# Reshaping a minibinder against a predicted Vibrionaceae transcriptional regulator

The surface covered by this binder combined an exposed β-strand edge, hydrophobic patches on neighboring helices, the N-terminal segment and several acidic side chains. It belonged to a predicted transcriptional regulator from Vibrionaceae, and the sequence used may represent only one domain.

Target sequence: MLITSPRQLAIYLRDERKHENLSQAKVAAPVGLKQDTISKFEVNPETTRIQTLFRILSSLNLEMHIVQKGESIYSKVDDDGEEKW

The 76-residue minibinder laid its own strand along that edge and reached the surrounding surface with its loops and three helices.

Starting binder sequence: YGAAILLTRRGEPPPPSARNSMRVTPEELAAAVRAALGGPIPEEDVTIAHVFEALRRTPAEEFARFRRRAKRRLAQ

A model of the two together, with the target as the first chain:
């Protein structure tokens, strides 16, 4: 699922946590976060720093990728034209 | 175009629709966000709000250039 907003991110990660039957405390402990930090992230993710976000991802065994909308622009057309700009 | 976030399990390939995606570290993401917003935001102060604002404002080319440099390293 492509995530395009902080709310979508929080919902996705809360659903992942619940799918694994993990409490907020169980997510927080392995990465040195307080349970309250997970709670605040799930309620209002906009103010969470990305260093904290990546610890949450690590605890859930997830990695972040940046995806271009319109991914077809990376077909063979750009091989010879890379550096063209 | 803009960019979006995809989360994958560690060690799993991205889905076919996102095979051109680029895995990022928090440092790489912070750098891209700071470049896109143009402000003097310290790396440690980059928030999720900053990330999605940068994604919304940034032409796909900023993230494509980042990915293109990694692609060049893999190809040669």
């Amino acid at each position: 699922m492509l995530i395009t907003s902080p709310r979508q991110l929080a919902i996705y990660l809360r659903d992942e946590r619940k799918h694994e039957n993990l409490s907020q405390a169980k997510v927080a402990a392995p990465v040195g976060l307080k349970q309250d930090t997970i709670s605040k992230f799930e309620v209002n993710p906009e103010t969470t720093r990305i260093q904290t976000l990546f610890r949450i991802l690590s605890s859930l065994n997830l990695e972040m990728h940046i995806v271009q909308k319109g991914e077809s622009i990376y077909s063979k057309v750009d091989d010879d034209g890379e550096e063209k700009w | 175009y803009g960019a979006a976030i995809l989360l994958t399990r560690r060690g799993e390939p991205p889905p076919p629709s996102a095979r051109n995606s680029m895995r990022v570290t928090p440092e790489e993401l912070a750098a891209a966000v700071r470049a896109a917003l143009g402000g003097p935001i310290p790396e440690e102060d980059v928030t999720i709000a900053h990330v999605f604002e940068a994604l919304r404002r940034t032409p796909a080319e900023e993230f494509a250039r980042f990915r293109r440099r990694a692609k060049r390293r893999l190809a040669q």

All structures, and all judgments of whether a change strengthened, weakened or preserved binding, were computed rather than measured. Each mutant was made from, and compared with, the best binder so far, called the working design. Residues belong to the binder unless identified as the target's.

## Thr8→Val and Ser21→Pro

The form carrying Thr8→Val and Ser21→Pro was predicted to grip the target more tightly. Strand residue Thr8 and loop residue Ser21 had both hydrogen-bonded to target His65. Val8 lost that bond but kept its packing and its backbone bond to target Glu63, while Pro21 only grazed the surface. Nearby, Arg19 gained a backbone bond to target Gln68, perhaps because proline restricted the loop's shape. Both changes entered the working design.

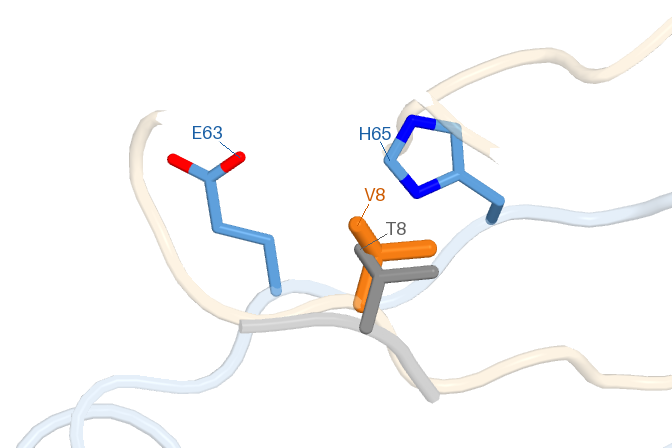
Thr8→Val is shown beside target Glu63 and His65, with the old side chain gray, the new one orange and target residues blue. Here and below, any dashes link polar atoms that lie close in one sampled model; only those that persist from model to model count as bonds in the text.

## Val8→Thr

The Val8→Thr variant was no different from the working design in modelled binding. Threonine restored the hydrogen bond to target His65 without evident benefit, so either β-branched residue suited the strand. This pointed to Pro21 as the source of the preceding gain. Val8 stayed.

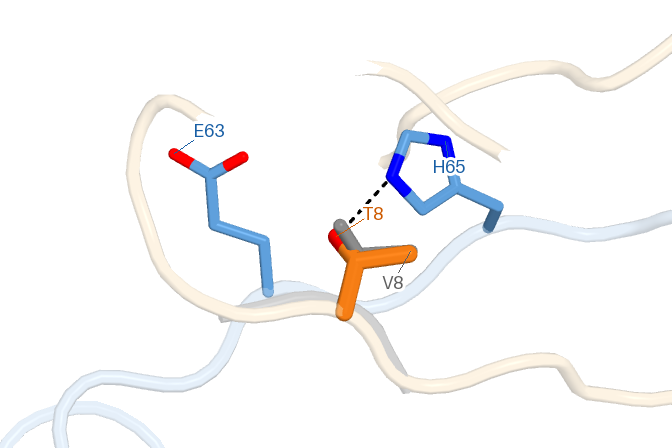
Val8→Thr is shown with target Glu63 and His65.

## Arg10→Lys

Computed affinity following Arg10→Lys turned out essentially unchanged. In the loop after the strand, lysine kept the backbone bond to target Asn61 and still lay against target Asn61 and Glu63. Arginine's additional hydrogen bond to the former and salt bridge to the latter disappeared, suggesting that they added little. The change was not adopted.

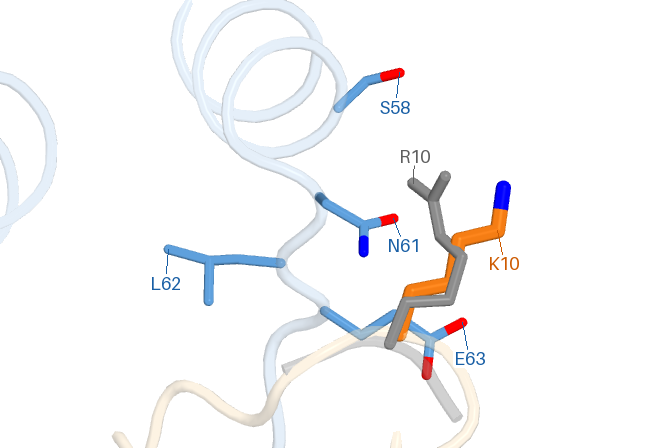
Arg10→Lys is shown near target Ser58, Asn61, Leu62 and Glu63.

## Glu44→Ala and Phe66→Trp

According to the model, Glu44→Ala with Phe66→Trp likely had no effect on binding. Loop position 44 bonded to target Arg49 through its backbone, which alanine could do equally well. Neither aromatic residue at position 66, in the third helix, made lasting contact with the target. Neither change was kept.

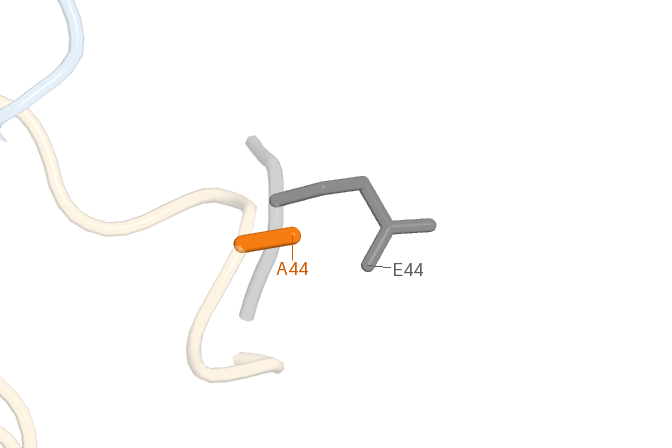
Glu44→Ala is shown with no target residue near enough to be drawn.

## Ala3→Pro

With Ala3→Pro applied, predicted binding was maintained. At the start of the strand, both residues merely brushed the target around Ile66 and Val67. Elsewhere, Phe52 lost contact with target Leu9 at no apparent cost. Ala3 remained.

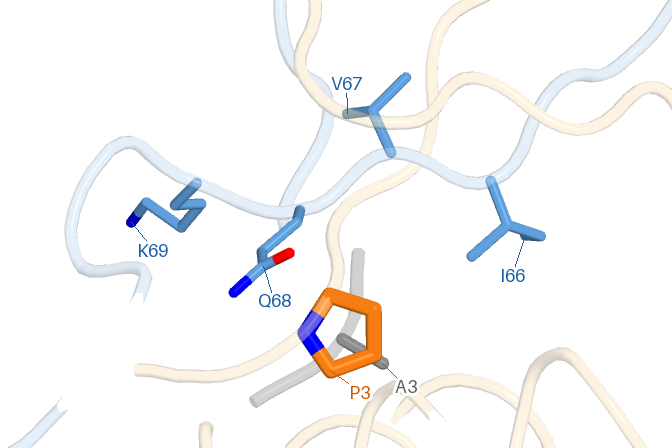
Ala3→Pro is shown alongside target Ile66, Val67, Gln68 and Lys69.

## Arg10→Lys and Ala64→Phe

When Arg10→Lys and Ala64→Phe were made together, binding was expected to be better. Ala64, in the third helix, had made no stable contact, whereas the phenylalanine ring reached target Ile66, Val67 and Gln68. Lys10 again gave up arginine's extra polar contacts, and Phe52 left target Leu9. Because lysine alone had been neutral, the gain probably came from surface buried by the ring. Both changes were carried forward.

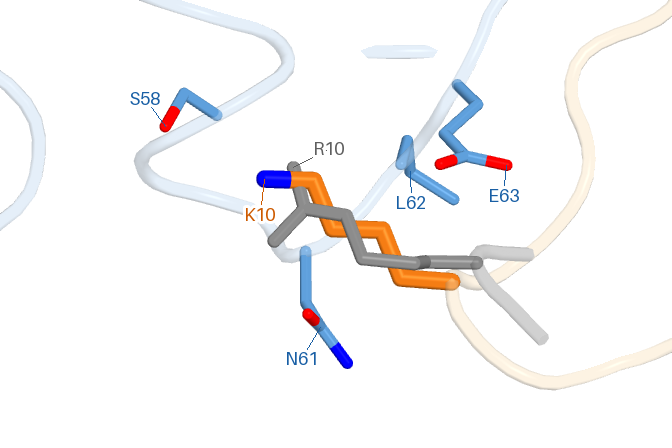
Arg10→Lys is shown with target Ser58, Asn61, Leu62 and Glu63.

## Ala4→Leu

The Ala4→Leu form was predicted to hold the target less tightly. This strand position still touched target Leu2 and Lys69 and kept its backbone bond to target Val67. Leu6 and Leu7 even gained contacts with target Met1, so the contacts did not explain the loss. Ala4 was retained.

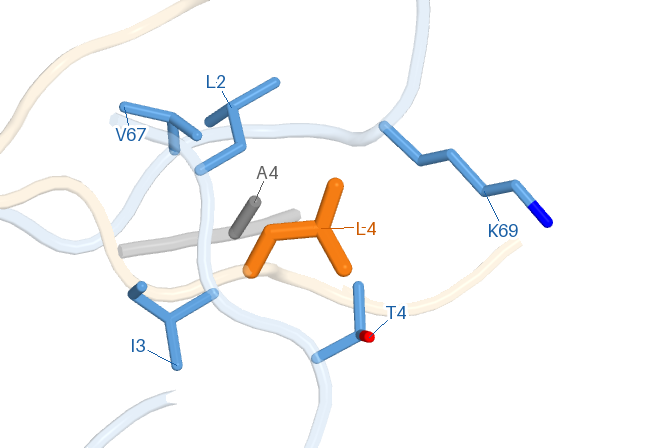
Ala4→Leu is shown among target Leu2, Ile3, Thr4, Val67 and Lys69.

## Val8→Pro

The Val8→Pro variant was modelled as a weaker binder than the working design. A backbone bond to target Glu63 and packing against target His65 survived, but Ile5 no longer rested against target Ile3. Proline lacks an amide hydrogen and constrains the backbone, so it may have strained the paired strand. Valine stayed.

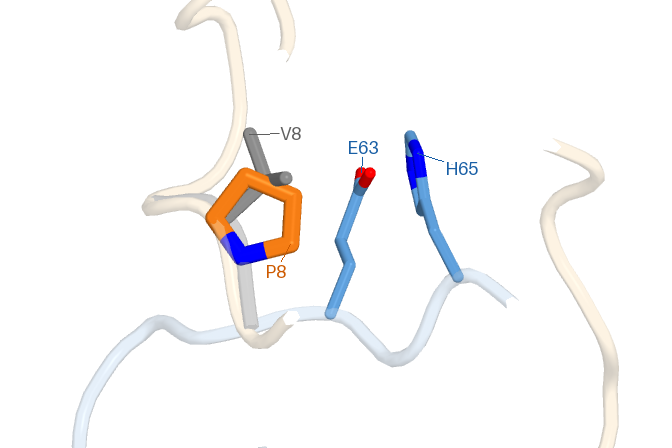
Val8→Pro is shown next to target Glu63 and His65.

## Met22→His and Ala30→Phe

Predicted affinity after Met22→His and Ala30→Phe came out lower. Loop residue His22 preserved the backbone bond to target Ile66. In the first helix, Phe30 pressed against target Ile50 and Gln51, where alanine had scarcely reached the former. These contacts neither explained the decline nor showed which change caused it, and both were dropped.

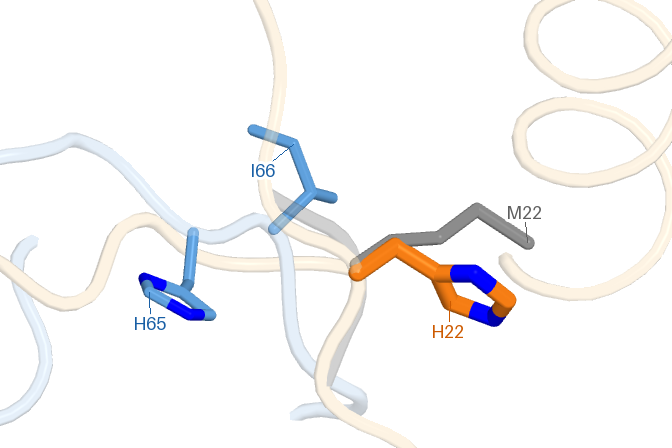
Met22→His is shown with target His65 and Ile66.

## Lys10→His

By the model's account, Lys10→His likely diminished binding. Histidine kept lysine's contacts with target Asn61 and Glu63 and added a hydrogen bond to the latter. Arginine and lysine are both flexible and positive, whereas histidine is shorter and mostly neutral, so it may have complemented this acidic spot less well. Lys10 stayed.

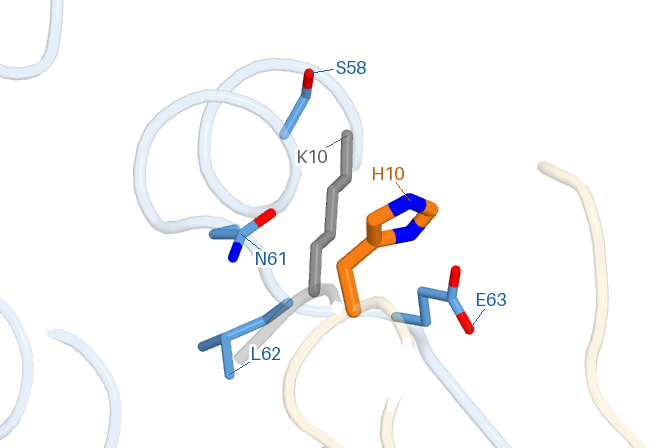
Lys10→His is shown near target Ser58, Asn61, Leu62 and Glu63.

## Ala4→Val and Phe52→Thr

With Ala4→Val and Phe52→Thr in place, binding was expected to hold steady. Val4 added contact with target Thr4. In the second helix, the smaller Thr52 still touched target Ser5 and Pro6 but no longer reached target Ile3 and Thr4. The changes might each have been harmless, or their effects might have cancelled. Neither was adopted.

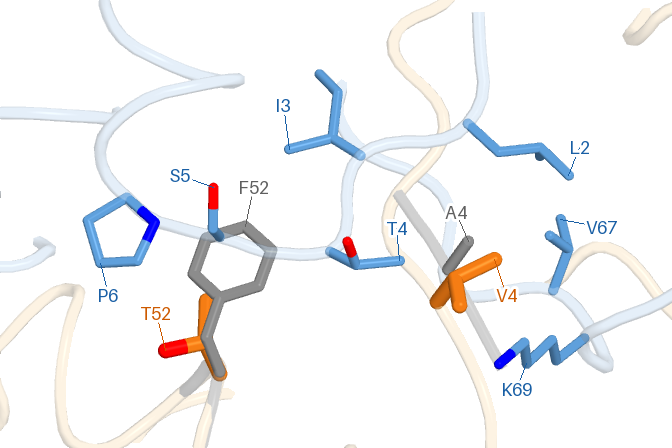
Ala4→Val and Phe52→Thr are shown with target Leu2 through Pro6, Val67 and Lys69.

## Arg23→Asp and Ala49→Arg

Once Arg23→Asp and Ala49→Arg were made, binding was predicted to be poorer. Loop residue Arg23 had formed a salt bridge with target Glu63, and aspartate replaced it with a like charge nearby. Arg49, in the second helix, kept alanine's contacts with target Glu46. The charge reversal was the likelier cause, though it was not tested alone. Both changes were discarded.

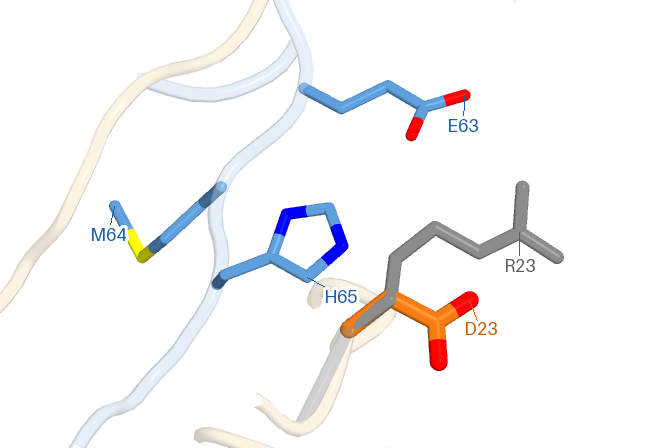
Arg23→Asp is shown beside target Glu63, Met64 and His65.

## Ala4→Glu and Arg19→Gln

The form with Ala4→Glu and Arg19→Gln gripped the target less tightly in the model. Charged Glu4 lost alanine's contact with hydrophobic target Leu2. Loop residue Arg19 had hydrogen-bonded to the backbone of target Lys69 and Gly70, whereas glutamine bonded to that of target Ser72 and covered less of the target loop. Either loss could have mattered, and neither change was kept.

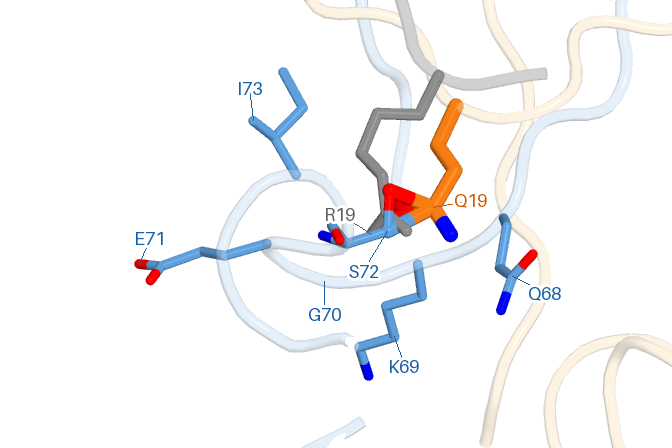
Arg19→Gln is shown along target Gln68 through Ile73.

## Val8→Pro and Arg19→Lys

The variant combining Val8→Pro and Arg19→Lys was a weaker predicted binder than the working design. Lys19 exchanged arginine's bonds to the backbone of target Lys69 and Gly70 for a salt bridge with target Glu71, and Ile5 again lost its packing against target Ile3. Since Pro8 had been unfavorable alone, lysine's own effect remained uncertain. The working design stood.

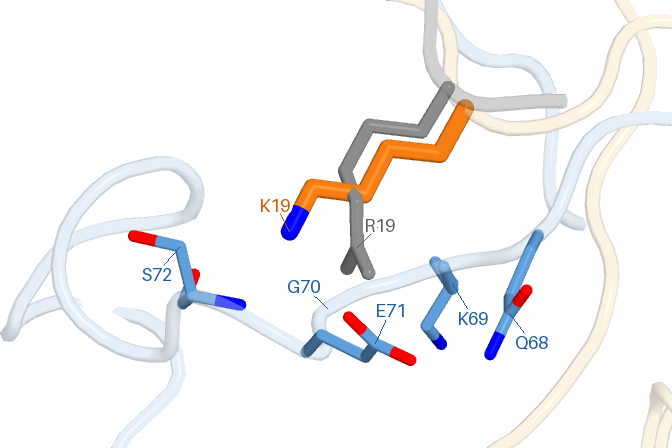
Arg19→Lys is shown along target Gln68 through Ser72.

## Arg23→Asn and Ala30→Gly

Computed affinity following Arg23→Asn and Ala30→Gly turned out lower. Asn23 offered target Glu63 a hydrogen bond in place of a salt bridge. Gly30, like alanine, hardly met target Ile50, but neighboring Leu29 lost its contact with that residue. Weaker charge attraction or a helix loosened by glycine could have been responsible. Both changes were set aside.

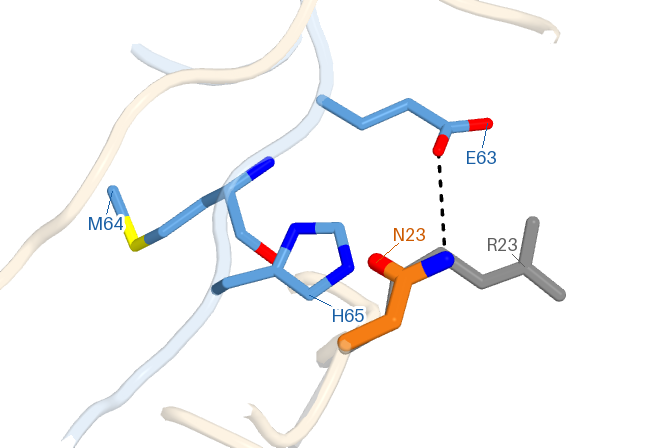
Arg23→Asn is shown with target Glu63, Met64 and His65.

## Met22→Phe

The model indicated that Met22→Phe likely weakened binding. Phe22 kept the backbone bond to target Ile66 and now leaned on that residue, but Phe64 lost contact with target Ile66 and Val67. The new ring may have crowded a patch that was already well covered. Met22 remained.

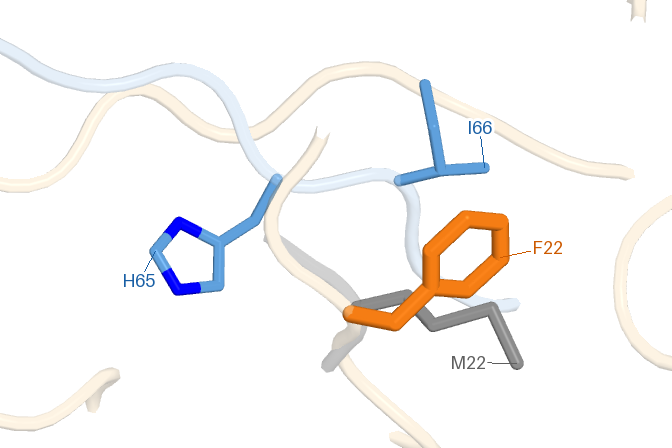
Met22→Phe is shown beside target His65 and Ile66.

## Ile5→Leu and Ile48→Leu

With Ile5→Leu and Ile48→Leu applied, modelled binding was preserved. Leu5 stopped packing against target Ile3, and Leu48 against target Thr48, but both kept their backbone bonds. From the second helix, Leu48 still occupied the pocket formed by target Pro6, Leu9, Phe41, Pro45 and Leu53. Similar size and hydrophobicity apparently sufficed. Both isoleucines stayed.

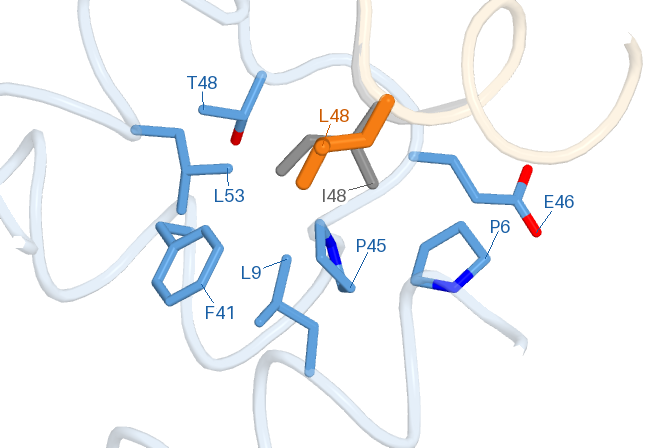
Ile48→Leu is shown among target residues including Pro6, Leu9, Phe41, Pro45 and Leu53.

## Arg67→Leu

When Arg67→Leu was made, binding was predicted to be better. Arginine at this position in the third helix had made no persistent contact, while leucine settled against target Ile66. It probably extended the nonpolar cover that Phe63 and Phe64 gave that side chain. The change was kept.

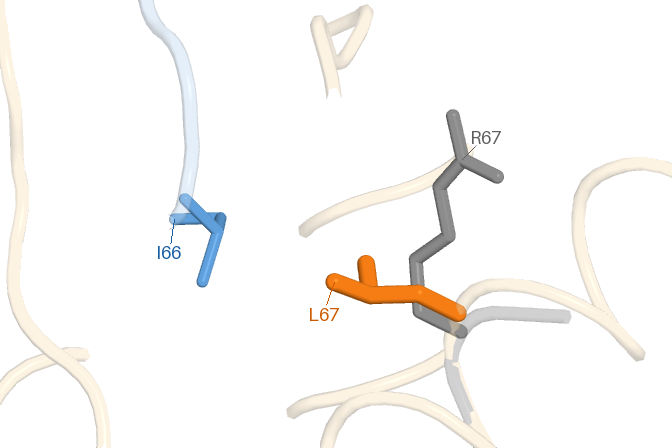
Arg67→Leu is shown with target Ile66.

## The resulting design

The best design overall combined Thr8→Val, Arg10→Lys, Ser21→Pro, Ala64→Phe and Arg67→Leu. Its predicted binding was far better than that of the start, and its interface was modelled with confidence.

Final binder sequence: YGAAILLVRKGEPPPPSARNPMRVTPEELAAAVRAALGGPIPEEDVTIAHVFEALRRTPAEEFFRFLRRAKRRLAQ

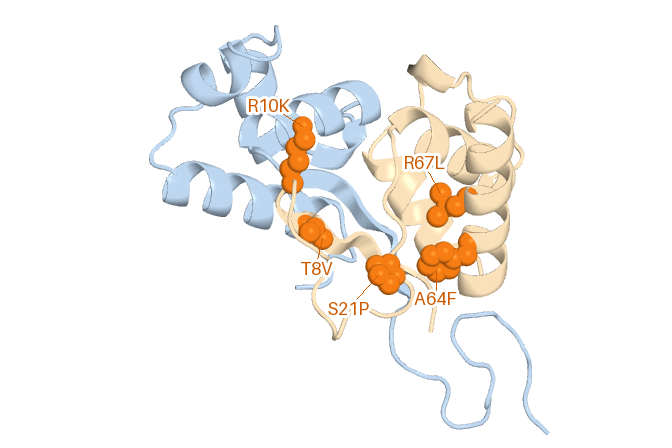
The whole final complex is shown with the target pale blue, the binder pale orange and side chains differing from the start as orange spheres.

## What this target wants from a binder

The predictions favored a binder strand paired with the target's strand edge, with a small residue such as alanine at position 4 and valine or threonine at position 8. Proline suited loop position 21. The clearest packing gains came from Phe64 and Leu67, which joined Phe63 around target Ile66. Isoleucine or leucine served at positions 5 and 48. Leu7, Pro26 and Leu29 also covered hydrophobic target surface, although they were never varied.

Near target Glu63, the predictions favored long, positive side chains: arginine or lysine at position 10 and, judging from paired changes, arginine at position 23. The unvaried Arg9 met target Glu16 and Glu20, while Arg19 held the target backbone around Gln68 and Lys69.

The predictions argued against Leu4, Pro8, His10 and Phe22 and, less directly, against removing the positive charge at position 23. Several of these added contacts yet lowered computed affinity, so new packing was most promising where it covered hydrophobic target surface and left the paired strand and neighboring side chains undisturbed.